# Residue-level determinants of a modelled antibody interface on a DUF1330 domain protein

## The starting design and how it sits

The target is a DUF1330 domain-containing protein from Novosphingobium. The binder is an antibody Fv, with a heavy chain (HC) and a light chain (LC), each numbered sequentially from its first residue. All structures and binding effects described here are computed, not measured, and experiments could disagree with them.

Target sequence: MASYVLSMMNKHDLAKYGEYMAQGFVSLEGLPFEVVVGENLETLEGTAPGSSVVLMKFPDKDAAMKWYRSEAYQKAIPIRHQAAETIFAVHFTDDQ

Starting design: VH: EVQLVQSGRGLVRPGGSLRLSCAASGFTDIYHWDSWVRQGPGMGLEWVSTISFNNGLTYYVDSVKGRFTISRDNSKDTLFLHMTSLRAEDTAVYYCAKIRFRPFVPEGIYSWGQGTLVTVSS VL: DIVMTQSPSTLSASVGDRVTITCRASQSIYNYLAWYQQKPGKAPKLLMYKASNLHTGVPSRFSGSGSGTEFTLTISSLQTDDFATYYCQKGNQPPFTFGPGTKVEIK

In the starting model, the binder covers a largely nonpolar helical surface of the target, running from L14 to L28, and the loop and strand beside it, from E29 to V37. The heavy chain takes most of the helical part. HC I30 and Y31 in CDR-H1 lie against L14, and Y31 also reaches K11, Y17, G18 and M21. HC W33 sits on A22 and F25. From CDR-H2, F53 meets A15 and G18, N54 meets E19, L57 meets A22 and V26, and Y59 meets F25. CDR-H3 contributes F101, against M21 and F25, and F104, which is surrounded by Y20, M21, G24, L28 and M56.

The light chain covers the loop and strand. LC Y30 lies on P32, Y32 on F33, Q93 on E29 and P94 on F25. The side chains of LC Y32 and K50 also hydrogen-bond to the target's backbone, at F33 and V35 respectively.

Each step below modifies the reference, meaning the best-ranked design so far. The reference is replaced only when a step is predicted to improve on it.

## CDR-H2, CDR-L3 and CDR-H3

Step 1 combines two changes, HC F53→V and LC Q93→H. In the reference, F53 rests on A15 and G18 of the target, while Q93 touches E29. The calculation strongly disfavors the pair, and the starting design remains the reference. Neither new side chain is placed reliably in the model, so the contacts give no firm reason for the loss and cannot divide it between the two sites.

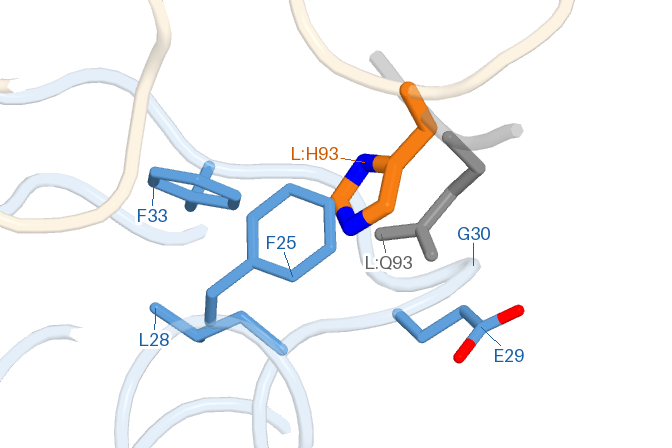
Close-up of LC Q93→H with target residues F25, L28, E29, G30 and F33; the old side chain is gray, the new one orange and the target's residues blue. Each close-up shows one of several predicted models, with close polar atoms joined by dashes; the text goes by what most predictions agree on, which may be fewer bonds.

Step 2 makes a single change in CDR-H3, HC P103→G. The proline lies against M21 and V37. Predicted affinity is higher, and the glycine variant becomes the reference. G103 makes only slight contact with M21, F33, V35 and V37, and HC N54 loses its contact with E19. Since direct contact shrinks, the gain must come from something else; a possible reason is that glycine gives the loop more freedom to settle.

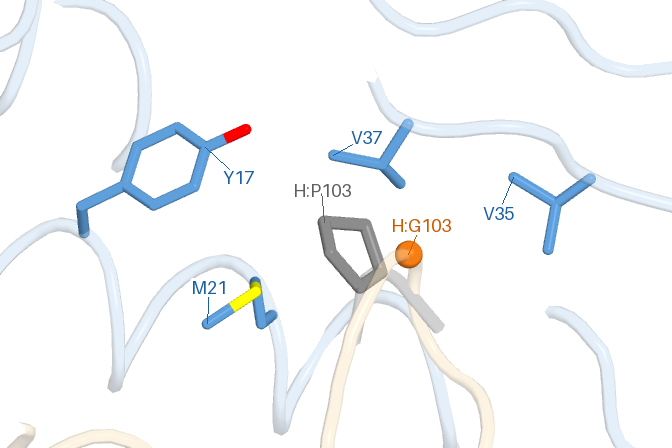
Close-up of HC P103→G with target residues Y17, M21, V35 and V37.

## The first loops and the region around F33

Step 3 changes two light-chain residues, Y32→F and N92→D. Y32 lies on F33 and hydrogen-bonds to its backbone, while N92 only grazes F25. Predicted binding is reduced, and the reference stays as it was. F32 keeps the contact with F33 but, lacking a hydroxyl, loses the hydrogen bond, which may account for some of the loss. D92 still only grazes F25, though its added negative charge could also matter. LC Y30 gains a contact with L31.

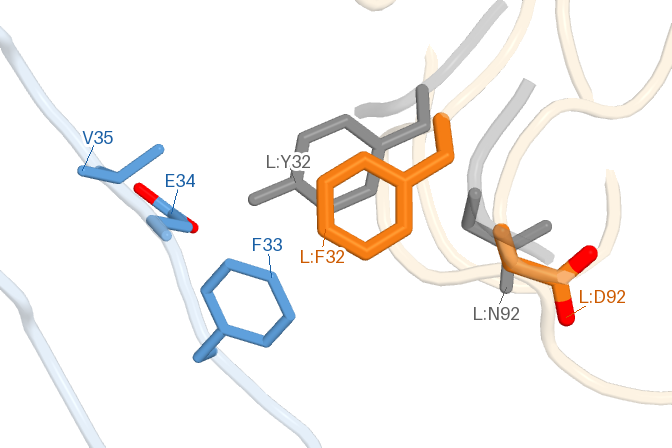
Close-up of LC Y32→F and N92→D with target residues F33, E34 and V35.

Step 4 returns to LC Y32, now as Y32→H, together with HC I30→P. The tyrosine still has its contact and backbone hydrogen bond at F33, and I30 lies against L14 and A15. The calculation favors the pair, which is carried forward. H32 keeps both interactions with F33, plausibly because histidine is also aromatic and polar. P30 retains L14 but not A15. Elsewhere, HC N54 meets E19 again, LC N31 reaches E34 and LC F96 reaches F25. The two changes are not separated, so neither can be credited alone.

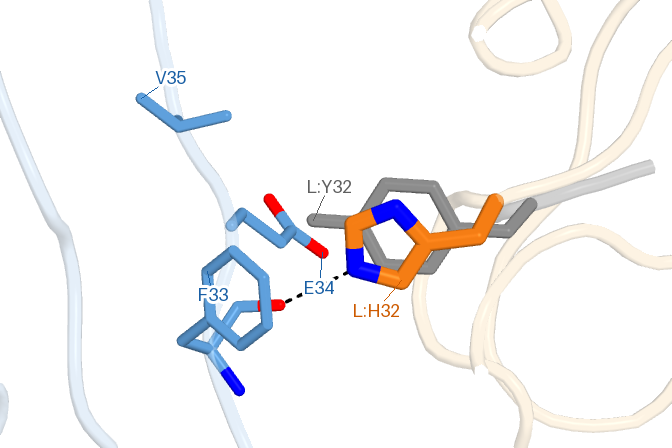
Close-up of LC Y32→H with target residues F33, E34 and V35.

Step 5 pairs HC F53→V with LC Y30→N. In the current reference, F53 no longer has a lasting contact with the target, and Y30 lies on P32. Computed binding goes up, and both changes enter the reference. V53 has no lasting contact either, whereas N30 touches both P32 and F33. HC N54 gains G18 and HC F101 gains A22, while HC L57 loses V26. The smaller asparagine may fit more closely beside the loop, but the pair leaves its share of the gain open.

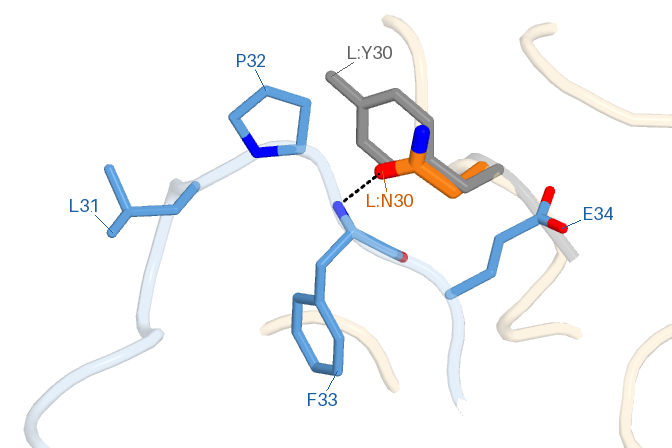
Close-up of LC Y30→N with target residues L31, P32, F33 and E34.

## CDR-H2 and CDR-H3 over the helical surface

Step 6 changes HC S52→D in CDR-H2, where the serine just reaches A22. The result is a large predicted loss, and the reference is retained. D52 also just reaches A22, but HC W33 loses its contact with that residue. A likely reason is that a negative charge is poorly suited to this nonpolar surface. New contacts from HC R102 to V37 and HC V105 to V35, and a hydrogen bond from LC S67 to E34, do not make up for it.

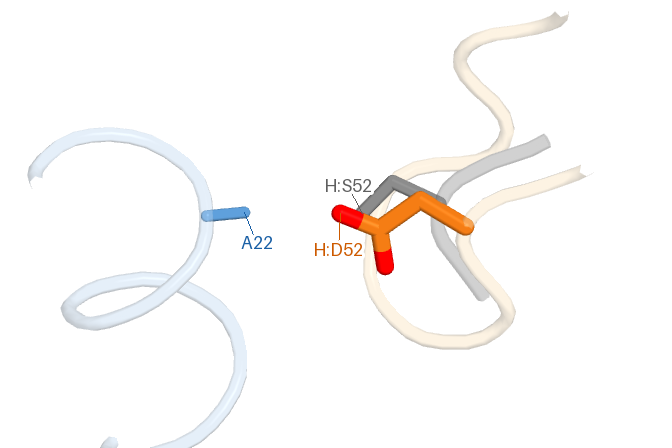
Close-up of HC S52→D with target residue A22.

Step 7 tests HC F101→M in CDR-H3. The phenylalanine sits against M21, A22 and F25. Predicted affinity is lower, and F101 stays. M101 makes only light contact with M21 and F25 and none with A22, which suggests that the flexible methionine fills this patch less well than an aromatic ring. LC N30 also loses F33, while LC Q93 gains E29.

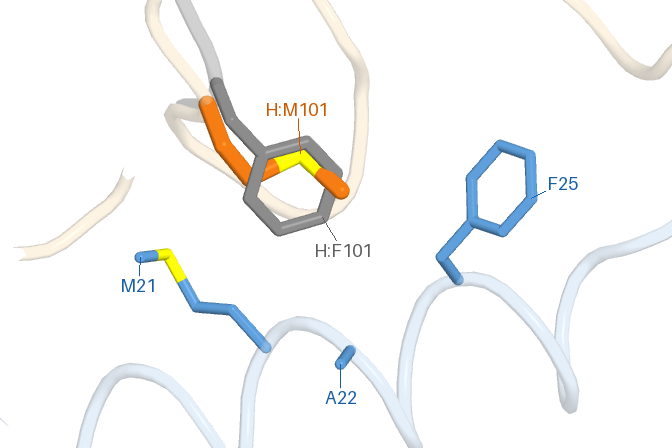
Close-up of HC F101→M with target residues M21, A22 and F25.

Step 8 combines HC G56→T with HC P106→L. G56 has no lasting target contact, and P106 lies on F25. Predicted binding is essentially unchanged, so the reference is kept. L106 still covers F25, as might be expected when one nonpolar side chain replaces another, and T56 remains clear of the target. Around them, HC V53 gains G18 and HC L57 gains A22 and V26, while HC N54 loses G18.

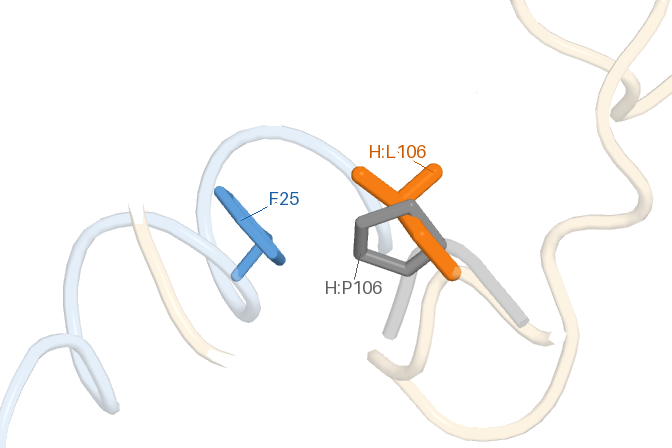
Close-up of HC P106→L with target residue F25.

Step 9 joins HC F101→I to LC Q93→G. F101 has the same three neighbors as before, and the side chain of Q93 hydrogen-bonds to the backbone of G30. The calculation disfavors this pair, and the reference stands. I101 only brushes M21, and G93, with no side chain to form the hydrogen bond, only brushes F25. Both losses are plausible causes, but the step cannot weigh them. HC W33 also loses A22, HC N54 loses E19 and LC F96 loses F25, despite new contacts from HC R102 to V37, HC V105 to V35 and LC N30 to the backbone of L31.

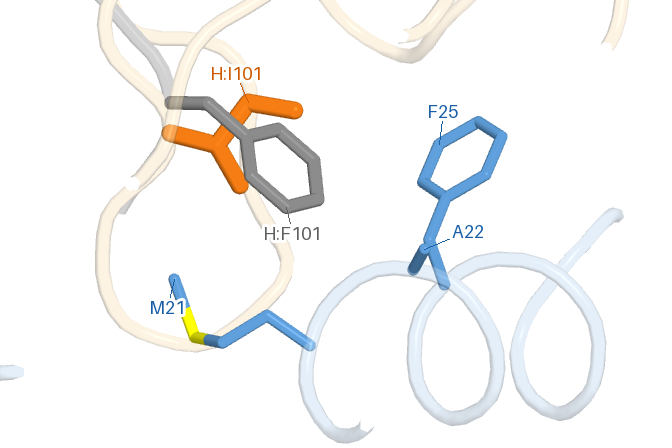
Close-up of HC F101→I with target residues M21, A22 and F25.

Step 10 takes HC G56→T alone, again at a position without lasting contact. The calculation sees no real difference, and the glycine remains in the reference. T56 stays off the target. HC V53 gains G18 and HC L57 gains A22 and V26, but HC N54 loses G18 and HC F101 loses A22; this exchange of contacts may explain the flat result.

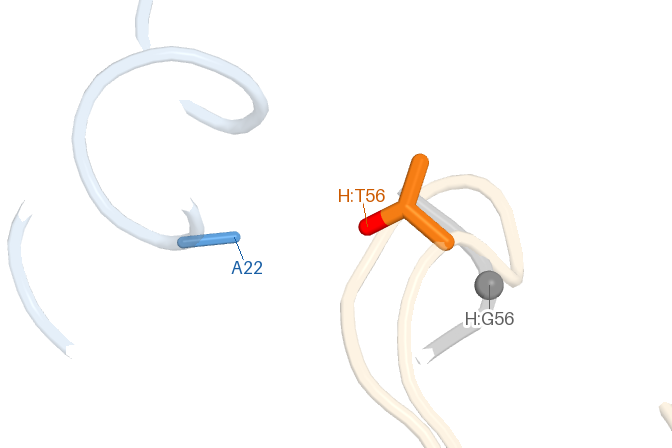
Close-up of HC G56→T with target residue A22.

Step 11 adds HC F101→M to G56→T. The phenylalanine starts from its contacts with M21, A22 and F25, and G56 from none. Predicted affinity is about level with the reference, which does not change. M101 barely meets M21, yet HC L57 gains A22 and V26, and HC Y31 gains a hydrogen bond to K11 while losing G18. The gains around L57 may offset the weaker contact at position 101, although the contacts do not settle the matter.

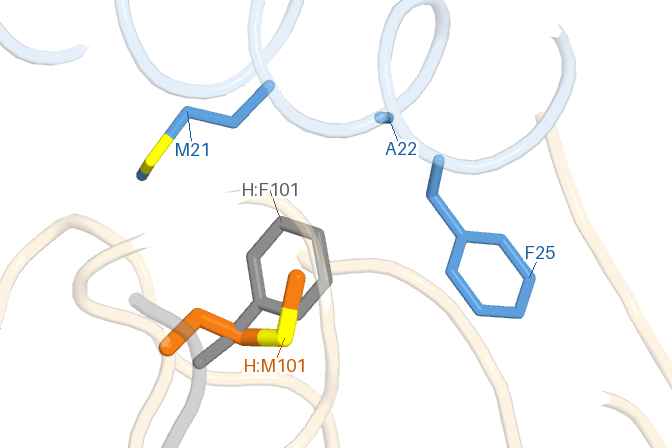
Close-up of HC F101→M with target residues M21, A22 and F25.

Step 12 places HC F101→M beside HC L57→V. L57 just reaches V26, and F101 covers its usual patch. This pair brings a predicted loss, and the reference holds. M101 keeps M21 but not A22 or F25, and V57 has no lasting contact. Both replacements give up nonpolar contact, a plausible reason for the result, though their shares are unknown. LC N30 gains a hydrogen bond to the backbone of L31.

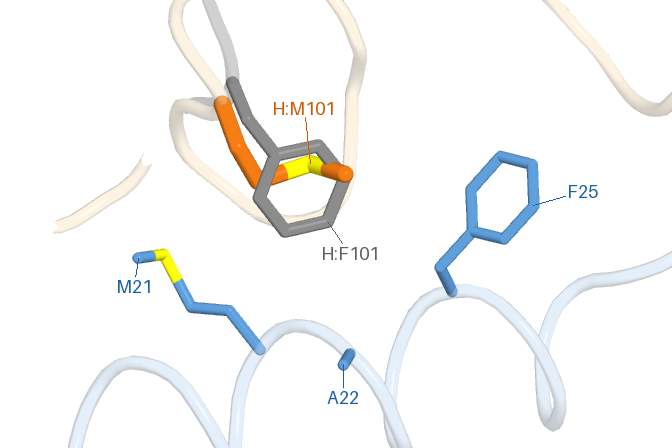
Close-up of HC F101→M with target residues M21, A22 and F25.

## Heavy-chain loops and the light-chain edge

Step 13 pairs HC L57→V with HC H32→Y. L57 again just reaches V26, while H32 has no lasting contact. Computed binding goes down, and neither change is kept. V57 and Y32 both lack lasting contacts, and HC N54 loses E19. The shorter valine may contribute, but the effect of Y32 is not isolated. LC N30 gains a hydrogen bond to the backbone of L31, and LC Q93 gains E29.

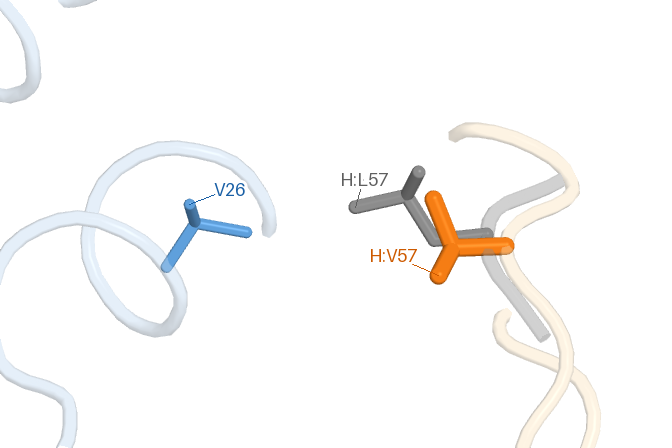
Close-up of HC L57→V with target residue V26.

Step 14 combines HC F101→N with LC K50→I. F101 lies on M21, A22 and F25, and the side chain of K50 hydrogen-bonds to the backbone of V35. Predicted binding is reduced, and the reference persists. N101 and I50 have no lasting contacts. A polar side chain on a nonpolar patch and a nonpolar one in place of a hydrogen bond both look unsuitable, but their effects are merged. HC Y31 moves from L14 and Y17 toward A22, and HC W33 loses A22, while HC V105 gains F25 and LC N92 gains F33.

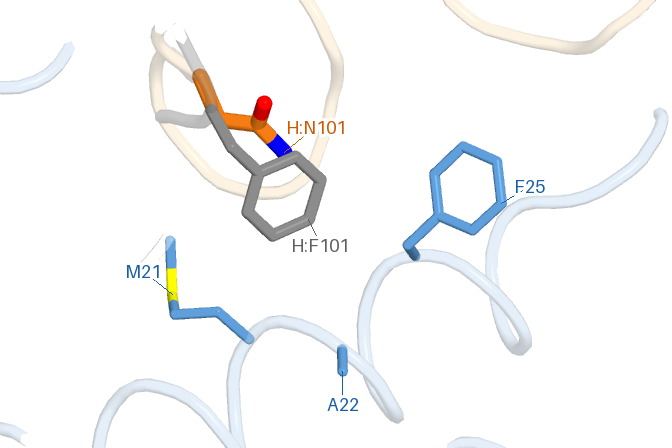
Close-up of HC F101→N with target residues M21, A22 and F25.

Step 15 isolates LC Q93→G, removing the side chain that hydrogen-bonds to the backbone of G30. The change is disfavored by the calculation, and Q93 stays. G93 only skims F25, and the lost hydrogen bond is the simplest explanation. HC W33 loses A22, HC N54 loses E19 and LC N30 loses F33. New hydrogen bonds to the backbone of V37 from HC R102 and of L31 from LC N30, and a contact between HC V105 and V35, do not compensate.

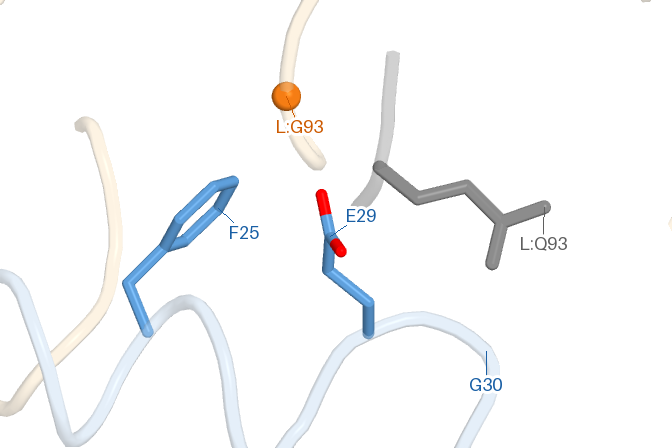
Close-up of LC Q93→G with target residues F25, E29 and G30.

Step 16 changes LC I29→V, at a position with no lasting target contact. Predicted binding is unchanged to any meaningful degree, and the reference stays. V29 is likewise clear of the target, which fits a small change between similar nonpolar residues. LC N30 gains a hydrogen bond to the backbone of L31 without a visible benefit in the ranking.

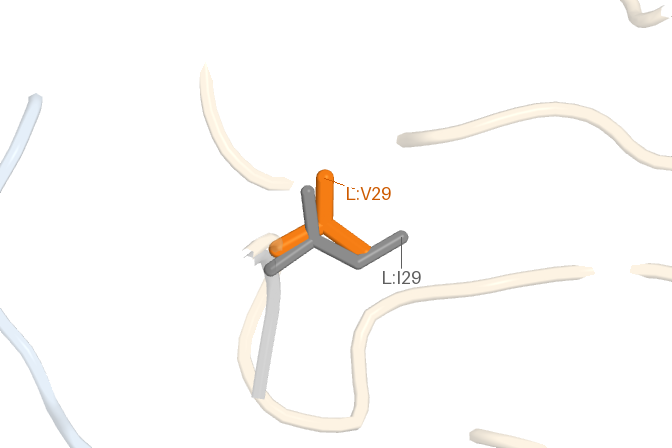
Close-up of LC I29→V, with no target residue close enough to be drawn.

Step 17 joins HC Y31→L to HC F104→Y. Y31 spans L14, Y17, G18 and M21, and F104 is enclosed by Y20, M21, G24, L28 and M56. The outcome is a predicted loss, and the reference is unchanged. L31 keeps only L14 and M21, a reduction consistent with its smaller, non-aromatic side chain. Y104 keeps all its neighbors and adds V35 and a hydrogen bond to Y20, so its contacts alone show no deficit. HC F101 also loses F25, and the pair does not reveal which change matters more.

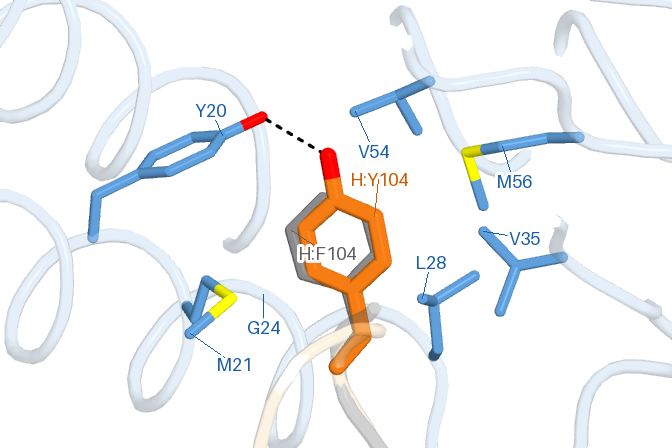
Close-up of HC F104→Y with target residues Y20, M21, G24, L28, V35, V54 and M56.

## The resulting design

The best design is the reference established at step 5. It carries HC I30→P, F53→V and P103→G, with LC Y30→N and Y32→H, and shows a large predicted gain over the starting design.

Final design: VH: EVQLVQSGRGLVRPGGSLRLSCAASGFTDPYHWDSWVRQGPGMGLEWVSTISVNNGLTYYVDSVKGRFTISRDNSKDTLFLHMTSLRAEDTAVYYCAKIRFRGFVPEGIYSWGQGTLVTVSS VL: DIVMTQSPSTLSASVGDRVTITCRASQSINNHLAWYQQKPGKAPKLLMYKASNLHTGVPSRFSGSGSGTEFTLTISSLQTDDFATYYCQKGNQPPFTFGPGTKVEIK

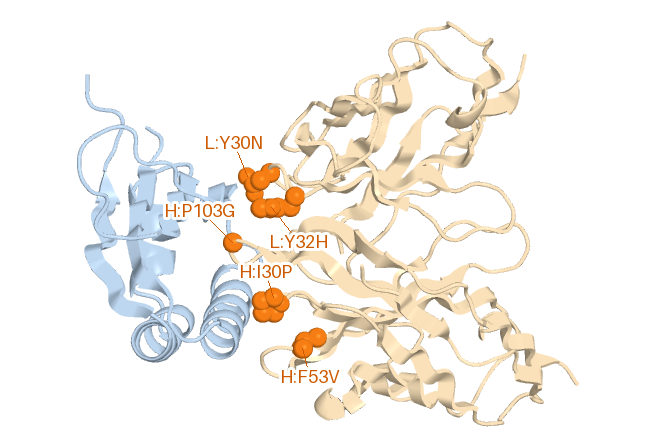
The whole final complex, with the target pale blue, the binder pale orange and the side chains that differ from the start shown as orange spheres.

## What this target wants from a binder

The predictions favor a nonpolar, largely aromatic heavy-chain surface over the target's helical region. HC F101 is the most frequently tested position. Methionine alone is disfavored there, and isoleucine and asparagine appear only in disfavored pairs. Methionine beside G56→T is neutral, so the preference for phenylalanine is clear but not absolute. HC Y31, W33 and F104 also carry this surface; the one test of Y31 and F104 is a joint one, so keeping both is the cautious choice.

Around the target's loop and strand, the predictions favor polar side chains that reach the backbone. LC Q93 is the best supported, since glycine is disfavored there even alone. At LC 32, histidine keeps the interaction with F33 and belongs to a favored pair, while phenylalanine loses the hydrogen bond in a disfavored one. LC K50 plays a similar part at V35, although its replacement is tested only alongside a change at F101. LC N30 suits the P32 and F33 region within a favored pair.

Glycine at HC 103 is favored on its own, even with little direct contact. HC G56→T and LC I29→V are neutral, and HC P106→L appears tolerated. HC F53→V has no consistent effect across its two pairings, and HC L57→V appears only in disfavored pairs.

The clearest thing to avoid is a negative charge at HC 52, beside A22. The predictions also advise against trimming the aromatic cover on M21, A22 and F25, or giving up the light chain's hydrogen bonds to the target's backbone, without a compensating gain elsewhere.